Scientist: The target is a GUN4-like domain-containing protein, and the binder is a nanobody.

Target sequence: MIEDIKYSAFDEQAVKDILRKCWSLESSSSWTEENPASGQCNVTALVVQDNFGGEILKTLVNETWHFYNFIRGKRYDLTVDQFKVPPNYDDFPANREEAFTGINRTQYAYLSSRFDREYSQR

Starting nanobody: QLQLVESGGGLVQAGGSLRLSCTASGSTIDMGWFRQGPGKEREFVAYIYVSSGSTYYADSVKGRFTISRDNAKNTLYLQMNSLKSEDTAVYYCAALPAYSPTSRLVWGKGTRVTVSS

Backbone model:
């Protein structure tokens, strides 16, 4: 159980705006200017949970787990824009071990530190 | 690299039981069963998290199906009781490999279950 939550309030649009600034090839090899959220769901779900608490959920998209956040009773898929067609959300419980399977620690450390810096300066 | 081999499918009368098995060739984070009925999309059935043993079931199978795992044999089971015609499907074992560079599931070839009235 996470005992310390950095931020008690969650402003979806503010978080999305900061994430768009932070996403790069350092957080996902699939990143492009045209699709900055591409391949970012694992690292994003982890960093958002670190800062705002809540649970990580998952749904299956093209035989690959897609991760997103569940914060104080509401689902937030902050990387949905990577998809042409929105996923069907099954809301399966997930954990951090699963979310880490699709990324390396350098990608996570990059986004974690970049988000912390950008979000604190907003 | 990770391979999954299912067995245990067959023809059974409504109200009957079957036990499906799936043996994994390597370490997994989680494992589960999905099914695809005639003319339907593939759907979730049951899932187990290997480290915690926690289980999750689709509403349509709760109370009738039990997922379990033998860690020593690296084998996943699905005990299916009180079978209904709606359970007729190809059942697929799926798993997330422990050291996968992606979150892509590995799938078995499936085992067919036919429930007759």
């Amino acid at each position: 159980m996470i005992e310390d939550i950095k931020y008690s309030a969650f402003d979806e649009q503010a978080v999305k705006d900061i994430l768009r600034k932070c996403w790069s090839l350092e957080s996902s090899s699939s990143w492009t200017e045209e699709n900055p959220a591409s391949g970012q769901c694992n690292v994003t779900a982890l960093v958002v949970q670190d800062n705002f608490g809540g649970e990580i959920l998952k749904t299956l998209v093209n035989e690959t787990w897609h991760f997103y956040n569940f914060i104080r009773g509401k689902r937030y898929d902050l990387t949905v824009d990577q998809f042409k067609v929105p996923p069907n959300y099954d809301d399966f419980p997930a954990n951090r071990e699963e979310a880490f399977t699709g990324i390396n620690r350098t990608q996570y450390a990059y986004l974690s530190s970049r988000f912390d810096r950008e979000y604190s300066q907003r | 690299q990770l391979q999954l081999v299912e067995s245990g499918g067959g023809l059974v009368q409504a109200g009957g039981s079957l036990r499906l098995s799936c043996t994994a060739s390597g370490s997994t984070i989680d494992m589960g069963w999905f099914r695809q009925g005639p003319g339907k999309e593939r759907e979730f059935v049951a899932y187990i998290y290997v480290s915690s043993g926690s289980t999750y079931y689709a509403d349509s199978v709760k109370g009738r199906f039990t997922i379990s795992r033998d860690n020593a044999k690296n084998t996943l089971y699905l005990q299916m009781n009180s079978l209904k015609s709606e359970d007729t499907a190809v059942y697929y074992c799926a798993a997330l490999p422990a050291y996968s560079p992606t979150s892509r599931l590995v799938w078995g070839k499936g085992t067919r279950v036919t429930v007759s009235s």

What is the binding site like?

Colleague: The target's strands present Lys58, Leu60 and Trp65, a helix supplies the acidic Glu97 and Glu98, and loops add Glu63, Pro93 and Thr101. Numbering runs sequentially along each chain, without an antibody scheme. Every structure, gain, loss and tie here is computed rather than measured. Each variant is built on and compared with the template, the best design so far.

Scientist: Does Ser103Ile, in the binder's CDR3 loop, strengthen its hold?

Colleague: No, predicted binding gets far weaker. Serine hydrogen-bonds to target Asn42 and Thr101 and pairs its backbone with that of Trp65. Isoleucine yields no reliable binding pose, perhaps because it is branched and has no polar group.

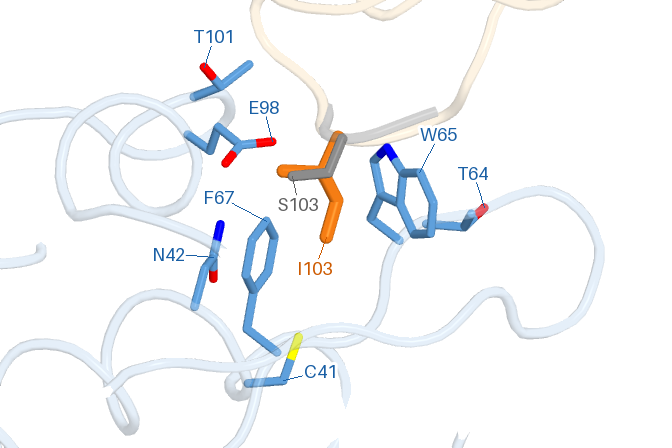
Ser103Ile near target Asn42, Trp65 and Thr101, with the old side chain gray, the new one orange and target residues blue. Dashes in these pictures mark polar contacts in a single prediction; the text counts only contacts that most of the models share.

Scientist: Is the Ser103Asn variant predicted to be the better binder?

Colleague: No, comparable, so serine stays. Asparagine keeps the bonds to target Asn42 and Trp65 and rests against Phe67, but loses the Thr101 bond. Binder Ile29 also loses contact with target Glu97.

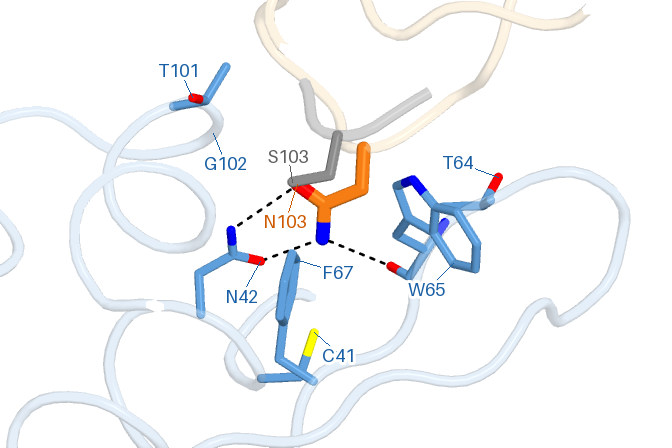
Ser103Asn beside target Asn42, Trp65 and Phe67.

Scientist: Does Pro101Leu, also in CDR3, reduce the hold?

Colleague: No, the modelled hold is essentially unaffected, and proline stays. Either residue only grazes target Thr101 and Gly102, although binder Leu96 loses its contact with target Thr101.

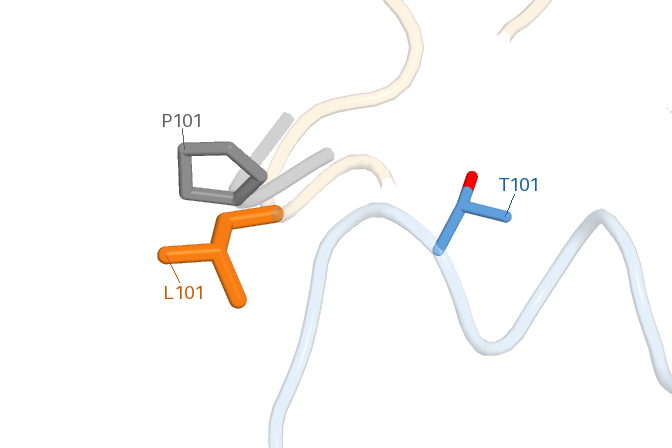
Pro101Leu near target Thr101.

Scientist: Does the neighbouring Ser100Thr strengthen binding?

Colleague: No, predicted binding gets far weaker, with no dependable pose. Serine only brushes target Thr101, so the contacts don't explain why an added methyl group costs so much.

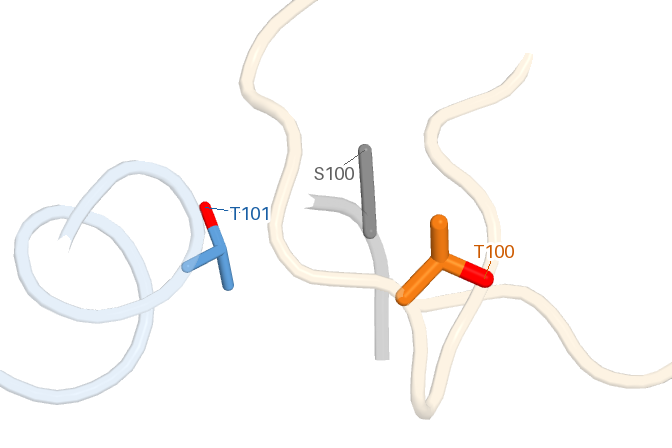
Ser100Thr near target Thr101.

Scientist: Is Leu105Asp, late in CDR3, predicted to bind better?

Colleague: No, far worse. Leucine lies against target Leu60 and Trp65, with its backbone bonded to that of Glu63. Aspartate leaves the pose uncertain, probably because burying a charge on this hydrophobic patch is costly.

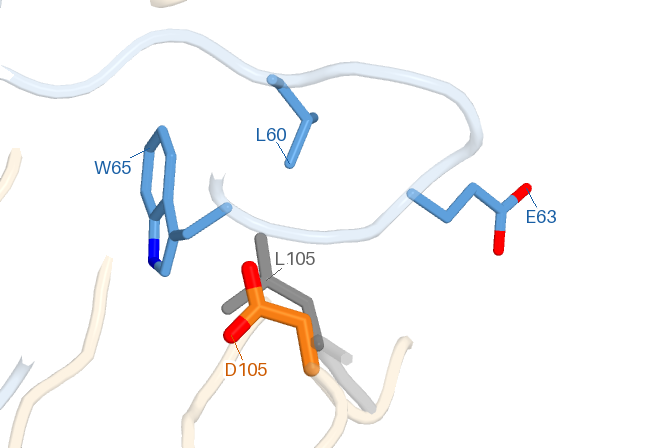
Leu105Asp, overlaid on the template's pose, with target Leu60, Glu63 and Trp65.

Scientist: Does Tyr56Phe + Leu96Ile reduce the hold?

Colleague: Yes, the predicted hold is greatly reduced, and no convincing complex emerges. Binder Tyr56, at the edge of CDR2, rests on target Pro93, while Leu96 in CDR3 fits against target Trp65, Glu98 and Thr101. Both substitutions look conservative, and their effects can't be separated.

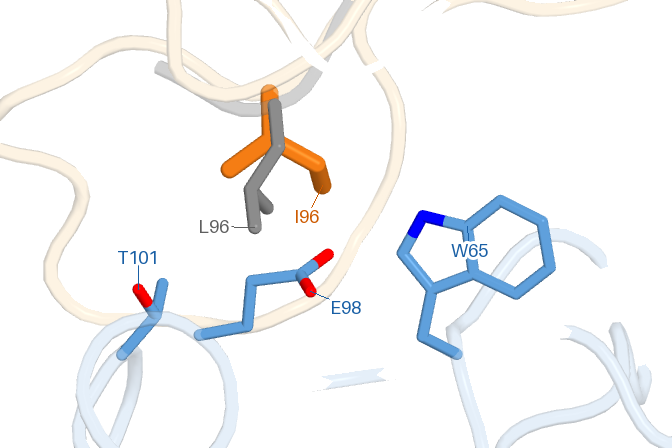
Leu96Ile beside target Trp65, Glu98 and Thr101.

Scientist: Does Asp30Leu + Arg104Pro strengthen binding?

Colleague: No, computed binding gets far weaker, without a trustworthy pose. Asp30 in CDR1 forms a salt bridge with target Lys58, and Arg104 in CDR3 bonds to the target's Asn62 backbone and leans on Glu63. Both charges disappear and proline constrains the loop, so either substitution could be responsible.

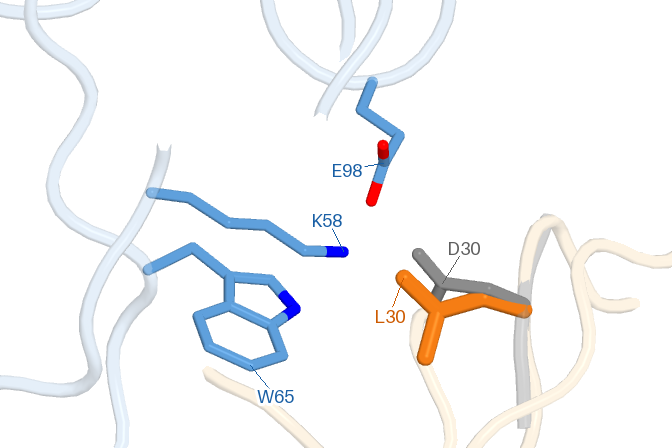
Asp30Leu, overlaid on the template's pose, with target Lys58, Trp65 and Glu98.

Scientist: Is Leu96Asn predicted to be the better binder?

Colleague: No, far worse, and the binder can't be placed reliably. A polar amide probably can't replace leucine's hydrophobic contact with target Trp65.

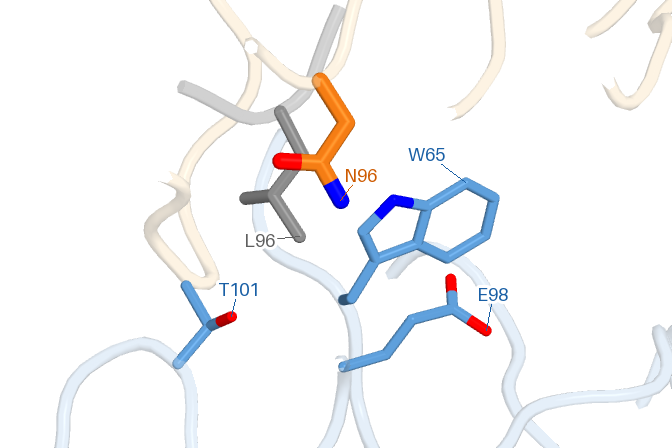
Leu96Asn beside target Trp65, Glu98 and Thr101.

Scientist: Does Ala98Arg, in CDR3, reduce the hold?

Colleague: No, the predicted hold becomes firmer. Alanine makes no consistent contact, whereas the long, positive arginine reaches target Glu97 on the acidic helix. That salt bridge likely explains the gain, and this variant becomes the template.

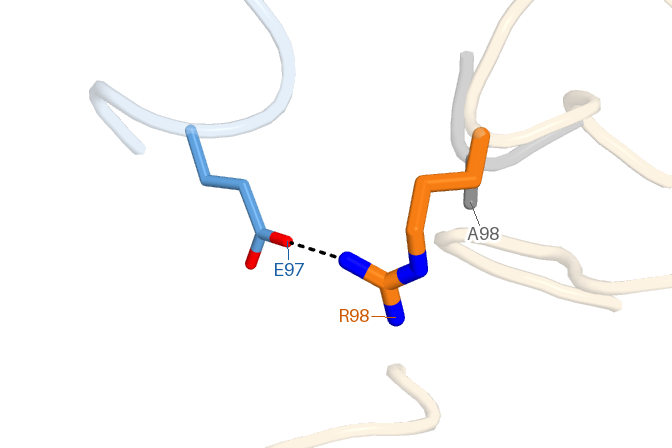
Ala98Arg with target Glu97.

Scientist: Does Tyr49His + Pro101Asp strengthen binding?

Colleague: Yes, it strengthens predicted binding, and both substitutions enter the template. In CDR2, histidine keeps tyrosine's hydrogen bonds to target Glu98 and the Pro93 backbone, though not to Lys58. Binder position 101 still only skims target Gly102. Elsewhere, binder Asp30 gains a bond to target Trp65, and binder Ser103 loses one to target Thr101. Neither substitution can be credited alone.

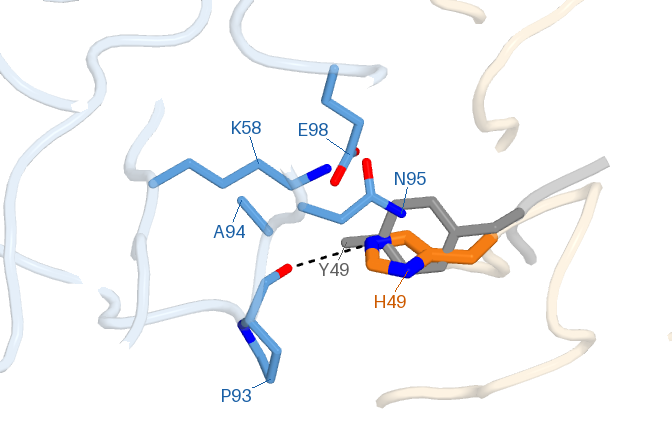
Tyr49His among target Lys58, Pro93 and Glu98.

Scientist: Is His49Phe predicted to bind better?

Colleague: No, about the same, so histidine stays. Phenylalanine gives up the hydrogen bonds but lies against target Pro93, Ala94 and Glu98, which may compensate.

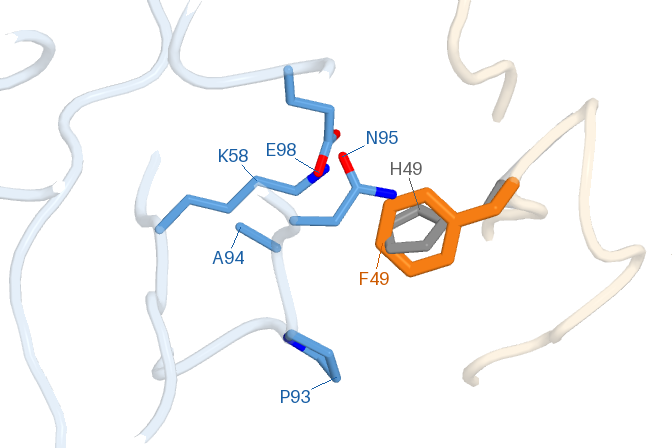
His49Phe among target Pro93, Ala94 and Glu98.

Scientist: Does Asp30Ser + Arg104Asn reduce the hold?

Colleague: Yes, the modelled hold drops sharply. Ser30 trades aspartate's links to target Lys58 and Trp65 for a hydrogen bond to Glu98. Asn104 bonds to target Thr64 but loses arginine's Asn62 bond and its salt bridge, present in this template, with Glu63. Binder His49 also loses its bond to target Pro93, while Ser103 regains one to target Thr101. This pair alone can't show which substitution is at fault.

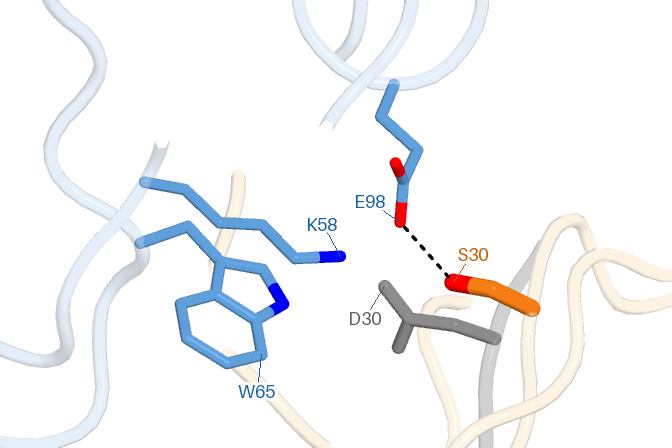
Asp30Ser near target Lys58, Trp65 and Glu98.

Scientist: Does Ser103Asn strengthen binding on the present template?

Colleague: No, predicted binding gets weaker. Asparagine keeps serine's hydrogen bonds and adds packing against target Trp65 and Phe67, so the contacts don't explain the loss. A substitution that is neutral on one template need not be so on another.

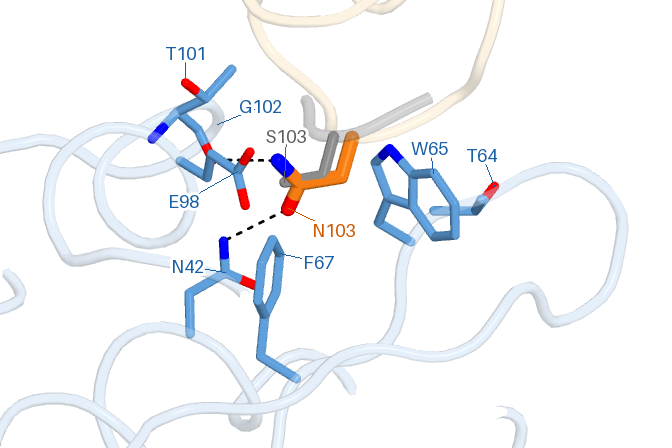
Ser103Asn with target Asn42, Trp65, Phe67 and Thr101.

Scientist: Is Ile29Asn, in CDR1, predicted to be the better binder?

Colleague: No, far worse. Isoleucine rests against target Glu97 and Glu98, whereas asparagine leaves Glu97 and bonds to Thr101. Binder His49 also switches a bond from target Pro93 to Asn95. The new polar contacts apparently don't replace the nonpolar fit along the helix.

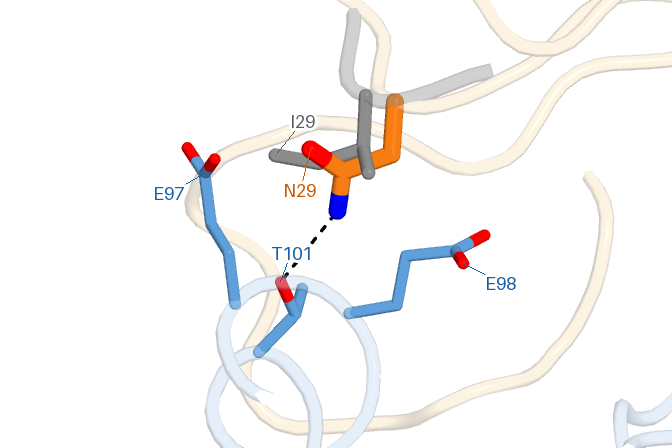
Ile29Asn beside target Glu97, Glu98 and Thr101.

Scientist: Does Asp30Arg reduce the hold?

Colleague: Yes, the predicted hold is greatly reduced, with no credible pose. Aspartate pairs with target Lys58 and bonds to Trp65. A long, positive side chain may crowd that spot and repel the lysine.

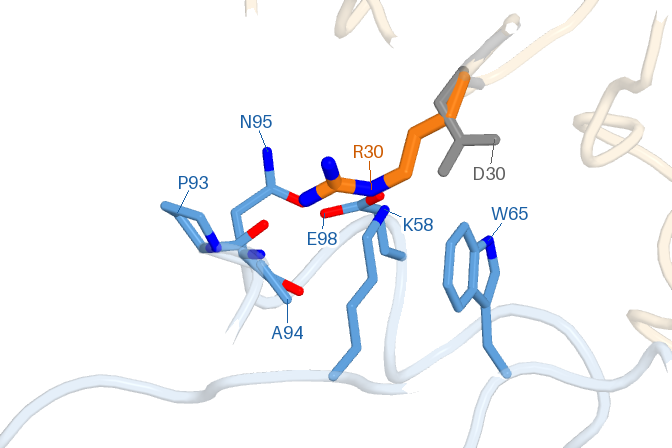
Asp30Arg, overlaid on the template's pose, with target Lys58, Trp65 and Glu98.

Scientist: Does Arg104Tyr strengthen binding?

Colleague: No, computed binding gets far weaker and the pose becomes uncertain. A rigid, neutral ring can't form arginine's salt bridge with target Glu63 and may miss the Asn62 backbone too.

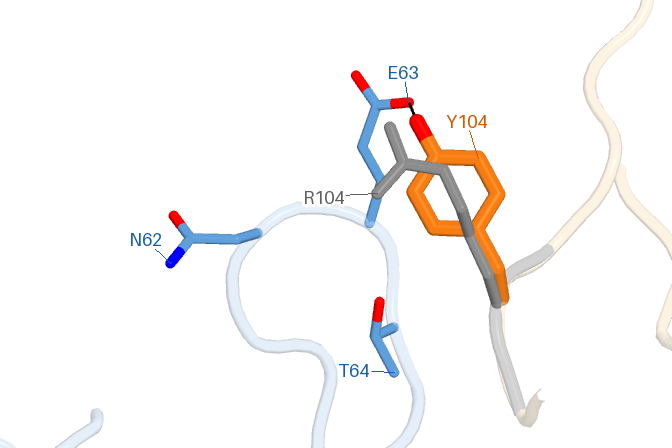
Arg104Tyr beside target Asn62, Glu63 and Thr64.

Scientist: Is Asp30Ser alone predicted to be the better binder?

Colleague: Yes, predicted better, and it joins the template. Serine gives up the links to target Lys58 and Trp65 but hydrogen-bonds to Glu98, probably relieving repulsion between two acids. Binder Ser103 also regains its bond to target Thr101. This implicates Arg104Asn, alone or in combination, in the earlier pair's decline.

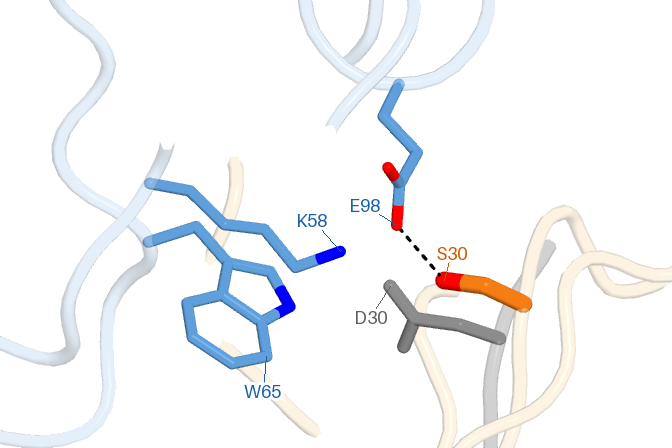
Asp30Ser with target Lys58, Trp65 and Glu98.

Scientist: Does Pro97Arg, in CDR3, reduce the hold?

Colleague: No, the predicted hold is about the same, so proline stays. Both residues scarcely reach target Thr101, and the new charge finds no partner.

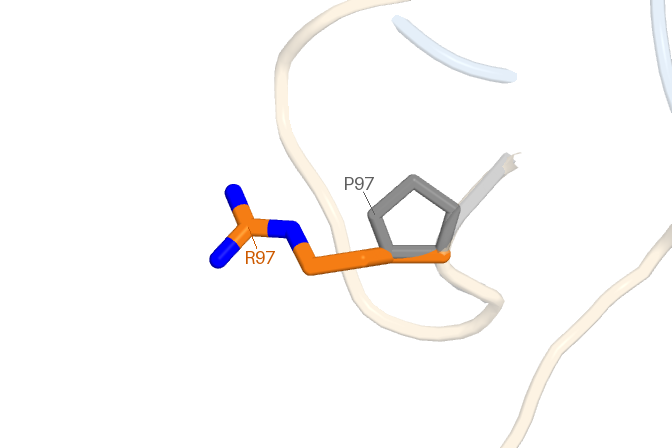
Pro97Arg, with no target residue close enough to draw.

Scientist: Does Leu96Asp + Thr102Tyr strengthen binding?

Colleague: No, predicted binding gets far weaker, with no reliable pose. Binder Thr102 only grazes target Thr101 and Gly102, whereas Leu96 sits against target Trp65 and Glu98. An acid there is the likelier culprit, given Leu96Asn, but the tyrosine may contribute.

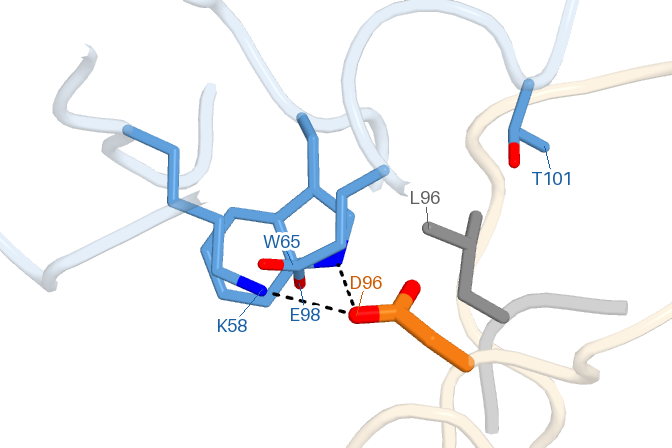
Leu96Asp among target Lys58, Trp65, Glu98 and Thr101.

Scientist: Which design ranks best overall?

Colleague: The one carrying Asp30Ser + Tyr49His + Ala98Arg + Pro101Asp. It is predicted to bind far better than the start, with a confidently modelled interface.

Final nanobody: QLQLVESGGGLVQAGGSLRLSCTASGSTISMGWFRQGPGKEREFVAYIHVSSGSTYYADSVKGRFTISRDNAKNTLYLQMNSLKSEDTAVYYCAALPRYSDTSRLVWGKGTRVTVSS

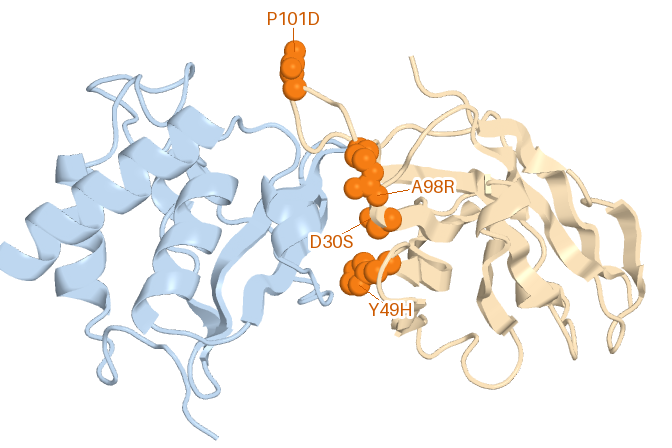
The whole final complex, with the target pale blue, the binder pale orange and side chains that differ from the start as orange spheres.

Scientist: What does this target want from a binder?

Colleague: The predictions favor a hydrophobic centre, with binder Leu96 and Leu105 against target Trp65, and a small polar Ser103 bonding to target Asn42 and Thr101. Around it, they favor arginines that reach acids: binder Arg98 for target Glu97, and Arg104 for the target's Asn62 and Glu63. Facing target Glu98, they favor nonpolar Ile29, small, neutral Ser30 and a ring at binder position 49, where histidine and phenylalanine fare alike. Binder Phe34, Arg42, Phe44, Tyr47 and Trp107 add framework contacts that no variant tests.

The predictions argue against polar or acidic replacements for the two leucines, asparagine at 29, arginine at 30, larger side chains at 103, threonine at 100 and giving up Arg104.